A valine on a loop of the target, a DUF922 domain-containing protein from Comamonadaceae, is surrounded by side chains from two helices of a 67-residue minibinder. All structures and effects on binding described here come from computed predictions, not from laboratory measurements.

Target sequence: MANRPTGKPGHAACVLAWAALALAPVDSARADTARPDVSDPGQFRCQGRNPFSGAPDGPVEKQDESGYWPYAAFFVDPVLGTPTIVYGPRFRTLDPLMQAFIRRHECQHANGVRDEITANCMALVHMRAQGLTTRQEAHLQHWHQAEGRLDPQYGGSGAMFWERTLRCAAGLR

Starting binder: MTRKEKLGKALNNSSEEERKEILRETLRETLEKSNISDLDPLIKFFADSFEKYLGLDKEKVLEIVRS

Folding the sequences together gives this model.
């Protein structure tokens, strides 16, 4: 949420989906002595499911220049049925770590997680499993805490959103 | 048959009032399966998708689903 617009674009509901779906691509060959940078775009590929056919398809990830979702959103294409994550103009301005976090969060929605705290929590747990460092986690915290006011589904503020995210993540250990 | 093909066939075989209902029901279905709190951007992407893949008039689609 750091560098987020303070305007009222509906406080870009960020964010998506499932522990089971966060397994993919779980088989990226892990060297047990070196951890890739979790912020590297190649360290995560969202796998979704077509909600009409059940096929393990997508999501399609694309840029949205409309400005309606400054960071990101998930929707299903009404004609194709394809799960789709759109990234707004301000997503491109984020540092790679925040981009990596938001991508994982939106992937949770793409896989059926509607609750914002749960989606955030699952994104954090996934990044921790991929070697998120203490410094990187502090960066995520700072980014959330910079947002003074959020809708109730986020806990009312960025600080509360992050606190509830941490509480959820501790319960999933 | 793909979802695109089913929708195209349904729209082509329908009266004007039936086509409006197909669009409204499709929007409801899309909203249920999406995670969107702001309906207006979704409606714009909805109309864009019908224009792009099925050739419908985007402004007509917008008019129908906003009503």
């Amino acid at each position: 949420m750091a560098n987020r617009p303070t305007g009222k674009p509906g406080h870009a509901a960020c964010v998506l989906a499932w522990a089971a779906l966060a397994l993919a691509p779980v088989d990226s060959a892990r060297a047990d002595t070196a951890r890739p940078d979790v912020s590297d775009p190649g360290q995560f590929r969202c796998q979704g499911r077509n909600p009409f056919s059940g096929a393990p398809d997508g999501p399609v990830e694309k840029q949205d220049e409309s400005g309606y979702w400054p960071y990101a959103a998930f929707f299903v294409d009404p004609v194709l049925g394809t799960p789709t994550i759109v990234y707004g103009p301000r997503f491109r301005t984020l540092d790679p770590l925040m981009q990596a976090f938001i991508r994982r969060h939106e992937c949770q929605h793409a896989n059926g997680v509607r609750d914002e705290i749960t989606a955030n929590c699952m994104a954090l747990v996934h990044m921790r499993a991929q070697g998120l460092t203490t410094r990187q986690e502090a960066h995520l915290q700072h980014w959330h805490q910079a947002e003074g006011r959020l809708d109730p589904q986020y806990g009312g503020s960025g600080a509360m959103f992050w606190e509830r995210t941490l509480r959820c993540a501790a319960g999933l250990r | 048959m793909t979802r695109k093909e089913k929708l195209g066939k349904a729209l082509n075989n329908s009266s004007e009032e039936e086509r409006k209902e197909i669009l409204r029901e499709t929007l409801r279905e899309t909203l249920e399966k999406s995670n969107i709190s702001d309906l207006d951007p979704l409606i714009k992407f909805f109309a864009d998708s019908f224009e792009k893949y099925l050739g419908l008039d985007k402004e007509k689609v917008l008019e129908i689903v906003r009503s």

That valine is target V79, flanked by P78 and L80 and held between binder helices 1 and 3. Binder helix 2 lies against target F52, and the loop after it runs along target F74 and F75. Each candidate alters the working design, which is the best so far and initially the starting binder.

## Candidate 1

What do E29D, D38A, P41L and F45H do together?

Result: Predicted affinity is much lower. In helix 3, L41 adds contact with target F75, and H45 hydrogen-bonds to target D64. These gains do not explain the loss, though bulk at position 41 or a partly buried histidine may be costly.

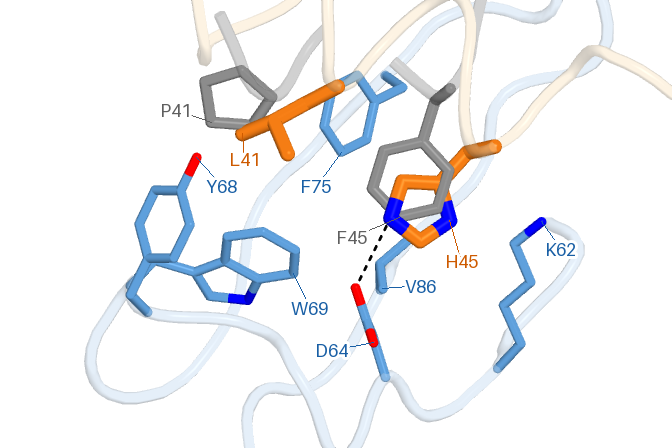
F45H and P41L near target D64, W69 and F75, with old side chains gray, new ones orange and target residues blue. These views use one predicted model apiece and draw its polar contacts as dashes; the text counts only contacts that most of the models share.

## Candidate 2

How do two aromatic substitutions, L7F and I36Y, fare?

Result: This candidate is predicted to bind worse. F7 still meets target V79, but Y36 in the loop loses the isoleucine's contacts with target W69 and F75, suggesting that tyrosine fits poorly there.

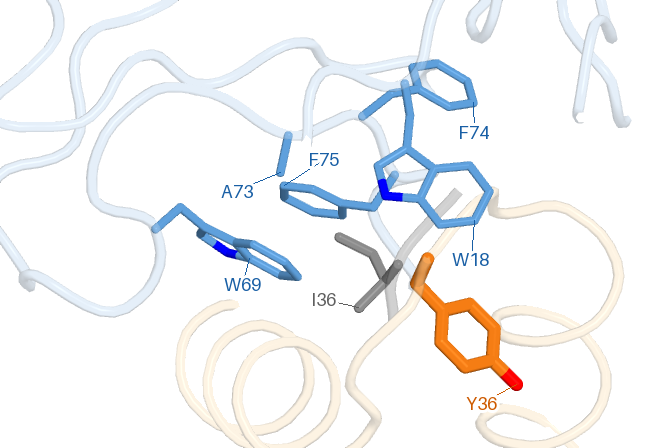
I36Y beside target W69, A73 and F75.

## Candidate 3

What follows from R3F, E32D, I36A and Y53F?

Result: The set is predicted to be very damaging. In helix 1, F3 cannot make the arginine's hydrogen bond to the target P78 backbone. The small A36 also leaves target W69 and F75, so either loss could contribute.

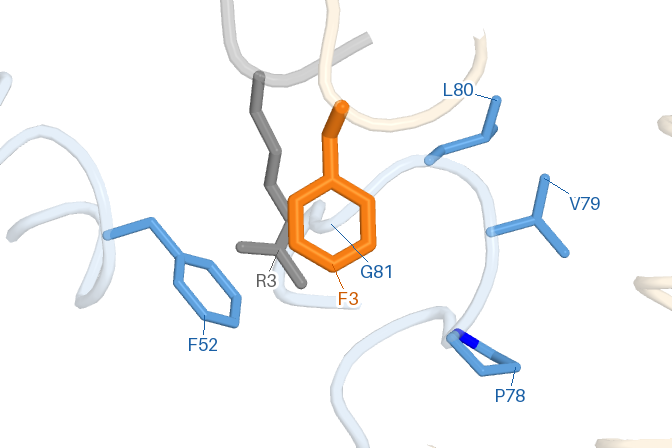
R3F with target F52, P78, V79 and L80.

## Candidate 4

How does the binder respond to K4R, L7I, S34I and L42I?

Result: It is expected to be a weaker binder. Lacking a hydroxyl, I34 loses the hydrogen bond to the target V76 backbone, and neighbouring binder N35 loses its backbone bond to target F74. I7 only grazes target P78 and V79.

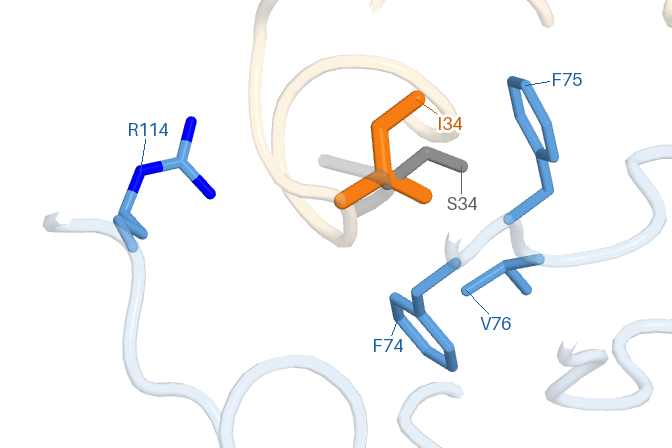
S34I alongside target F74, F75 and V76.

## Candidate 5

What happens with L7N and F50I?

Result: The pair is predicted to weaken binding greatly. No reliable bound arrangement emerges, so the new contacts are unknown. Both original side chains touch target V79, a nonpolar partner that probably suits asparagine poorly.

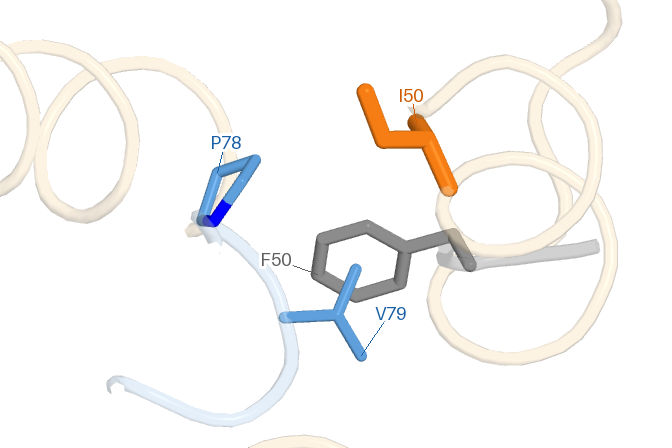
F50I with target P78 and V79.

## Candidate 6

What if F50I comes with I36V, P41A and D48E instead?

Result: These are predicted to be tolerated, with about the same affinity, and the working design stays unchanged. The smaller V36 and A41 keep their aromatic partners on the target, while I50 only brushes target V79. This points to L7N as the likelier problem in candidate 5.

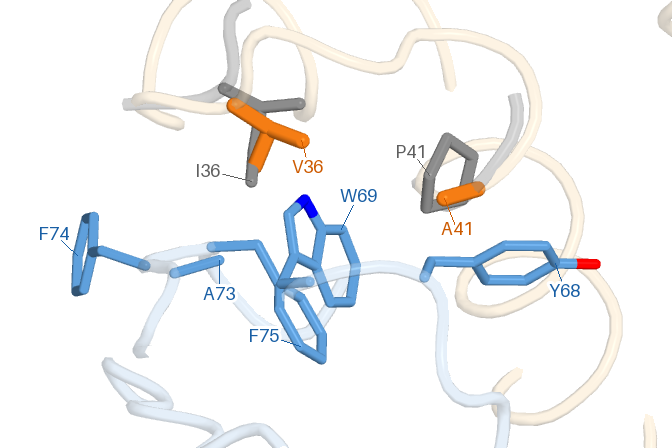
I36V and P41A near target Y68, W69 and F75.

## Candidate 7

Where do S34L, K44F, F46H and S49R lead?

Result: Predicted affinity is far lower, and the binder cannot be placed with confidence. The replaced S34, K44 and S49 hydrogen-bond to target V76, Y68 and D77 respectively, so several polar anchors may be disturbed at once.

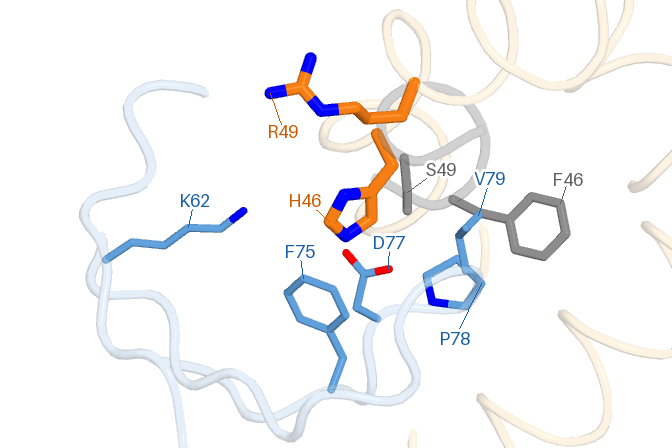
S49R and F46H laid onto the earlier design's pose, near target D77 and P78.

## Candidate 8

What is the effect of L7D, T30M and S49K?

Result: This is expected to be a much weaker binder, again without a dependable bound structure. All three original residues touch target P78 or V79, and putting charges beside that nonpolar pair is plausibly costly.

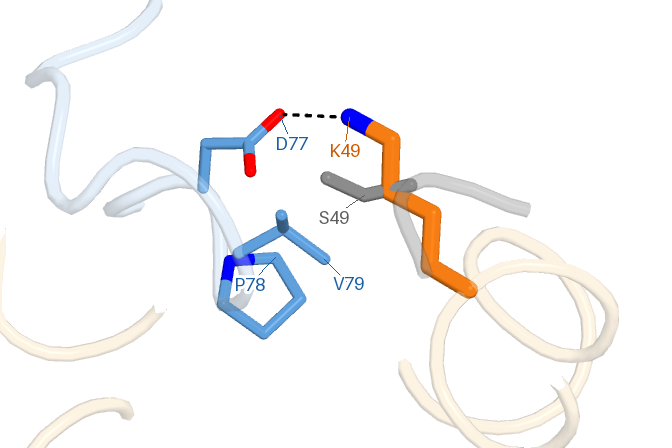
S49K beside target D77, P78 and V79.

## Candidate 9

How do D38P, P41A and Y53H perform?

Result: They are predicted to strengthen binding, and all three enter the working design. P38 reaches target W69, where aspartate has no steady contact, and may stiffen the binder loop. A41 keeps target Y68, and H53 still lays a ring against target V79 and L80. No single substitution can claim the gain.

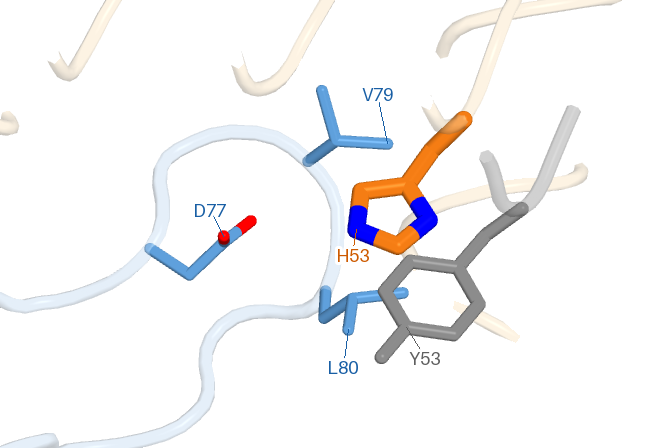
Y53H near target D77, V79 and L80.

## Candidate 10

What comes of K33V, S37P, K44N and F45G?

Result: The combination is predicted to be advantageous and is carried forward. In helix 2, V33 keeps the lysine's contacts with target P51, F52 and V76, perhaps suiting that nonpolar patch better without a charge. G45 gives up most of the phenylalanine's packing, so contacts alone do not explain the gain.

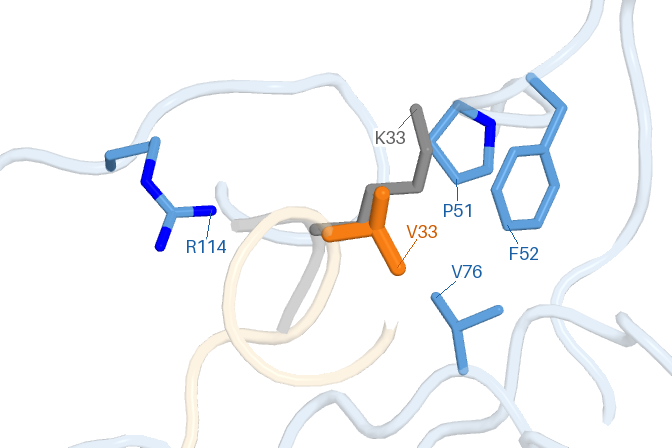
K33V against target P51, F52 and V76.

## Candidate 11

Do L7F, A41L and F50L change the picture?

Result: The candidate is predicted to bind much worse. L41 gains target W69, but L50 loses target P78, binder N44 and D48 let go of target Y68, and binder K4 loses its backbone bond to target V79. The larger residues may push the helices outward.

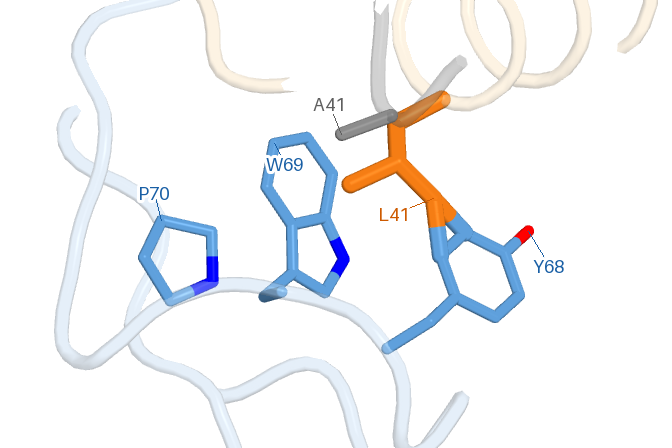
A41L beside target Y68, W69 and P70.

## Candidate 12

What about K4I, E32D, S34G and L42M?

Result: Together they are predicted to be severely damaging. G34 has no side chain to bond with target V76. The backbone bonds from binder positions 4 and 35 to target V79 and F74 also vanish, and new packing elsewhere apparently cannot compensate.

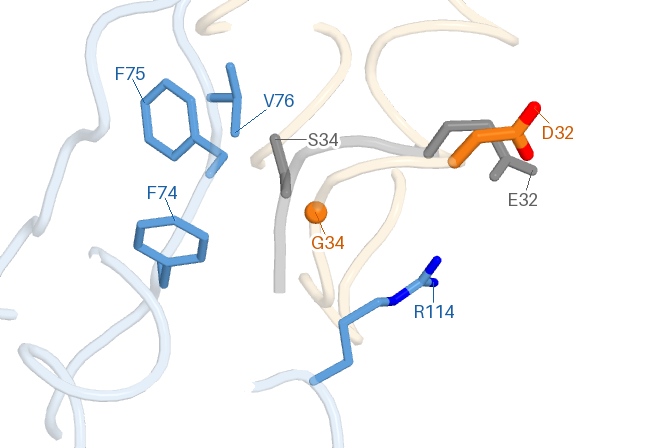
S34G and E32D near target F74, V76 and R114.

## Candidate 13

How does the pair R3W and A41E behave?

Result: Predicted affinity is much lower, and the binder shifts on the target. W3 retains the hydrogen bond to target P78, but E41 sits near target D64, where the two negative charges probably repel.

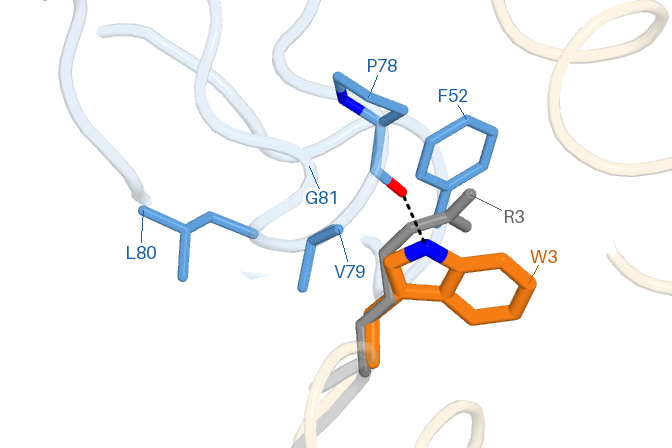
R3W near target F52, P78 and V79, with the old binder laid onto the new pose.

## Candidate 14

What do L27F and I36V bring?

Result: This is expected to be a stronger binder and becomes the working design. V36 keeps target W69, A73 and F75, while position 27 makes no steady target contact before or after. F27 might adjust helix 2, whose T30 now touches target P78, but the cause is uncertain.

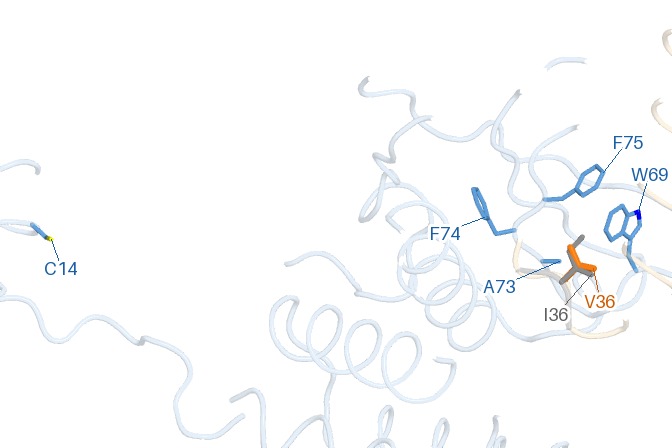
I36V among target W69, A73 and F75.

## Candidate 15

How do D48E and S49D play out in helix 3?

Result: They are predicted to weaken binding sharply. D49 replaces a hydrogen bond to target D77 with a like charge, and E48 loses the bond to target Y68. Since D48E appears in the tolerated candidate 6, repulsion is the likelier cause.

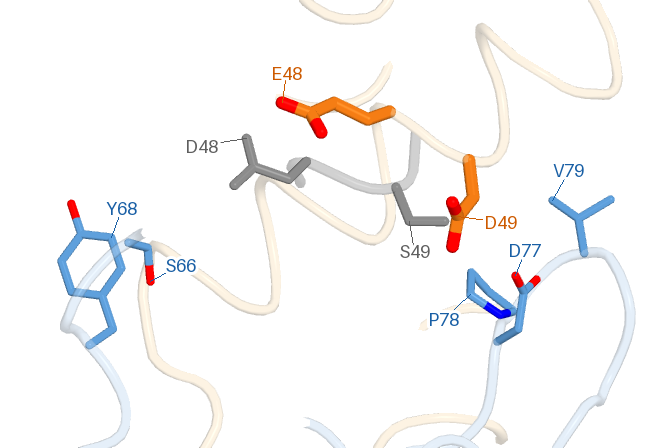
S49D and D48E near target Y68 and D77.

## Candidate 16

What happens on combining L7F, S34I, P37K and H53R?

Result: The design is predicted to bind far worse, in a shifted position. R53 gains a salt bridge to target D77, but hydrogen bonds to the target backbone at F74, V76 and V79 disappear, which probably outweighs it.

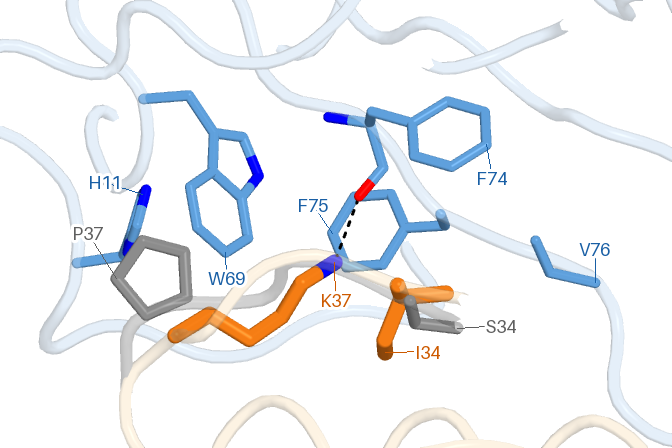
S34I and P37K near target F74, F75 and V76, with the old binder laid onto the new pose.

## Candidate 17

Where do R3E, L42M, N44H and F50M leave the design?

Result: Predicted affinity is lower. The three helix 3 substitutions keep their partners, whereas E3 loses the bond to target P78 and the contacts with target F52 and L80. Glutamate cannot donate that hydrogen bond, which may loosen helix 1.

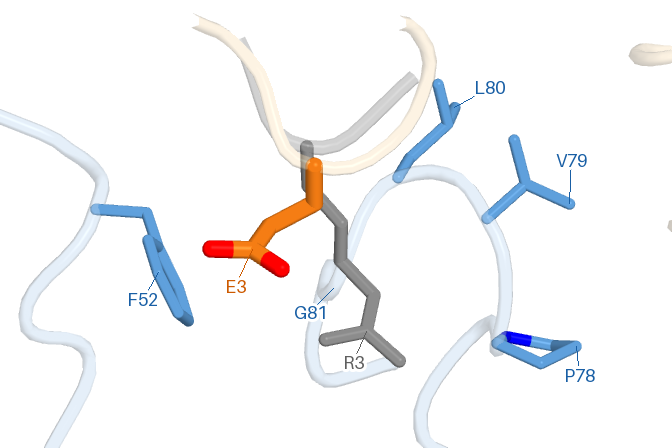
R3E beside target F52, P78 and V79.

## Candidate 18

What is the outcome of K4L, E32Q, V33S and S49L?

Result: The group is predicted to be highly damaging. L4 loses the backbone bond to target V79, S33 leaves target P51 and F52, and L49 cannot hydrogen-bond to target D77. Any of these could matter.

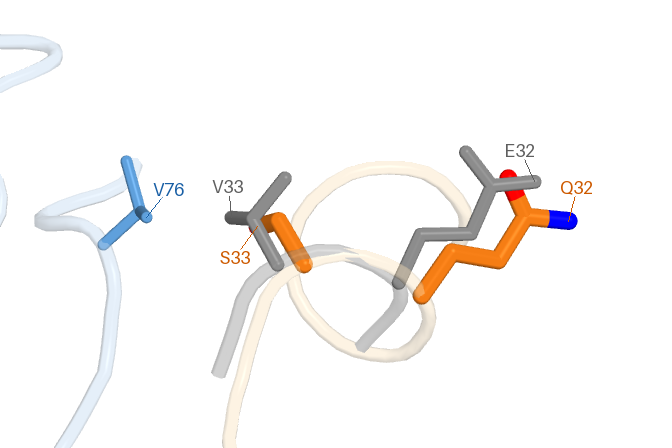
V33S and E32Q near target V76, with the old binder laid onto the new pose.

## Candidate 19

How do S34D, V36I, A41L and F46Y fare?

Result: A much weaker binder is expected, and no trustworthy complex emerges. Aspartate may be unable to replace serine as a donor to target V76, and L41 may crowd target Y68 and W69, but there are no new contacts to check.

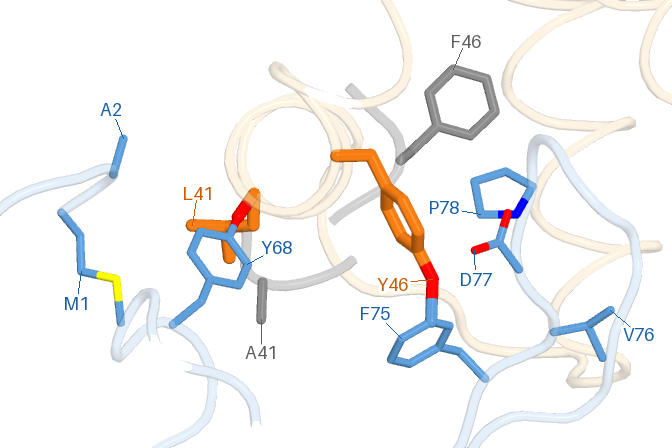
F46Y and A41L with target Y68, F75 and P78.

## What the target wants

Candidate 14 is the best overall and is predicted to bind far better than the start. It carries L27F, K33V, I36V, S37P, D38P, P41A, K44N, F45G and Y53H.

Final binder: MTRKEKLGKALNNSSEEERKEILRETFRETLEVSNVPPLDALINGFADSFEKHLGLDKEKVLEIVRS

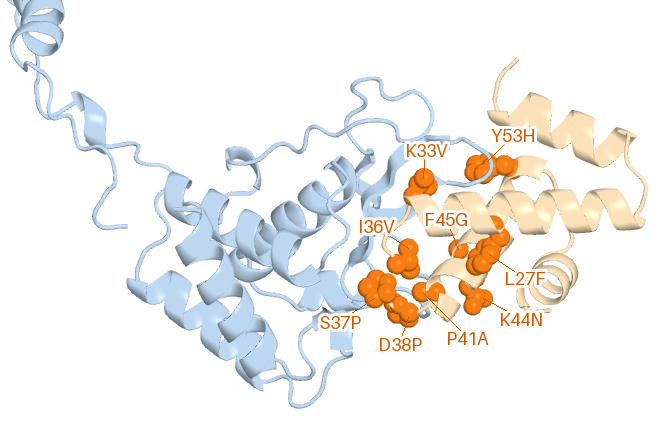
The final complex, with the target pale blue, the binder pale orange and side chains that differ from the start as orange spheres.

Because substitutions come in groups, preferences at single positions are inferences. The predictions favor a largely nonpolar cradle for target P78, V79 and L80, formed by binder L7, F46, F50, H53 and L54, with R3 and K4 bonding to the target backbone. They also favor two small hydrogen-bond donors, S34 for target V76 and S49 for target D77, and an N35 backbone paired with target F74.

Elsewhere, they favor compact nonpolar side chains: valine at binder position 33, valine or isoleucine at 36, and alanine at 41. They disfavor replacing either serine, bulk at 41, tyrosine or alanine at 36, polar residues at 7, and acidic side chains facing target D64 or D77.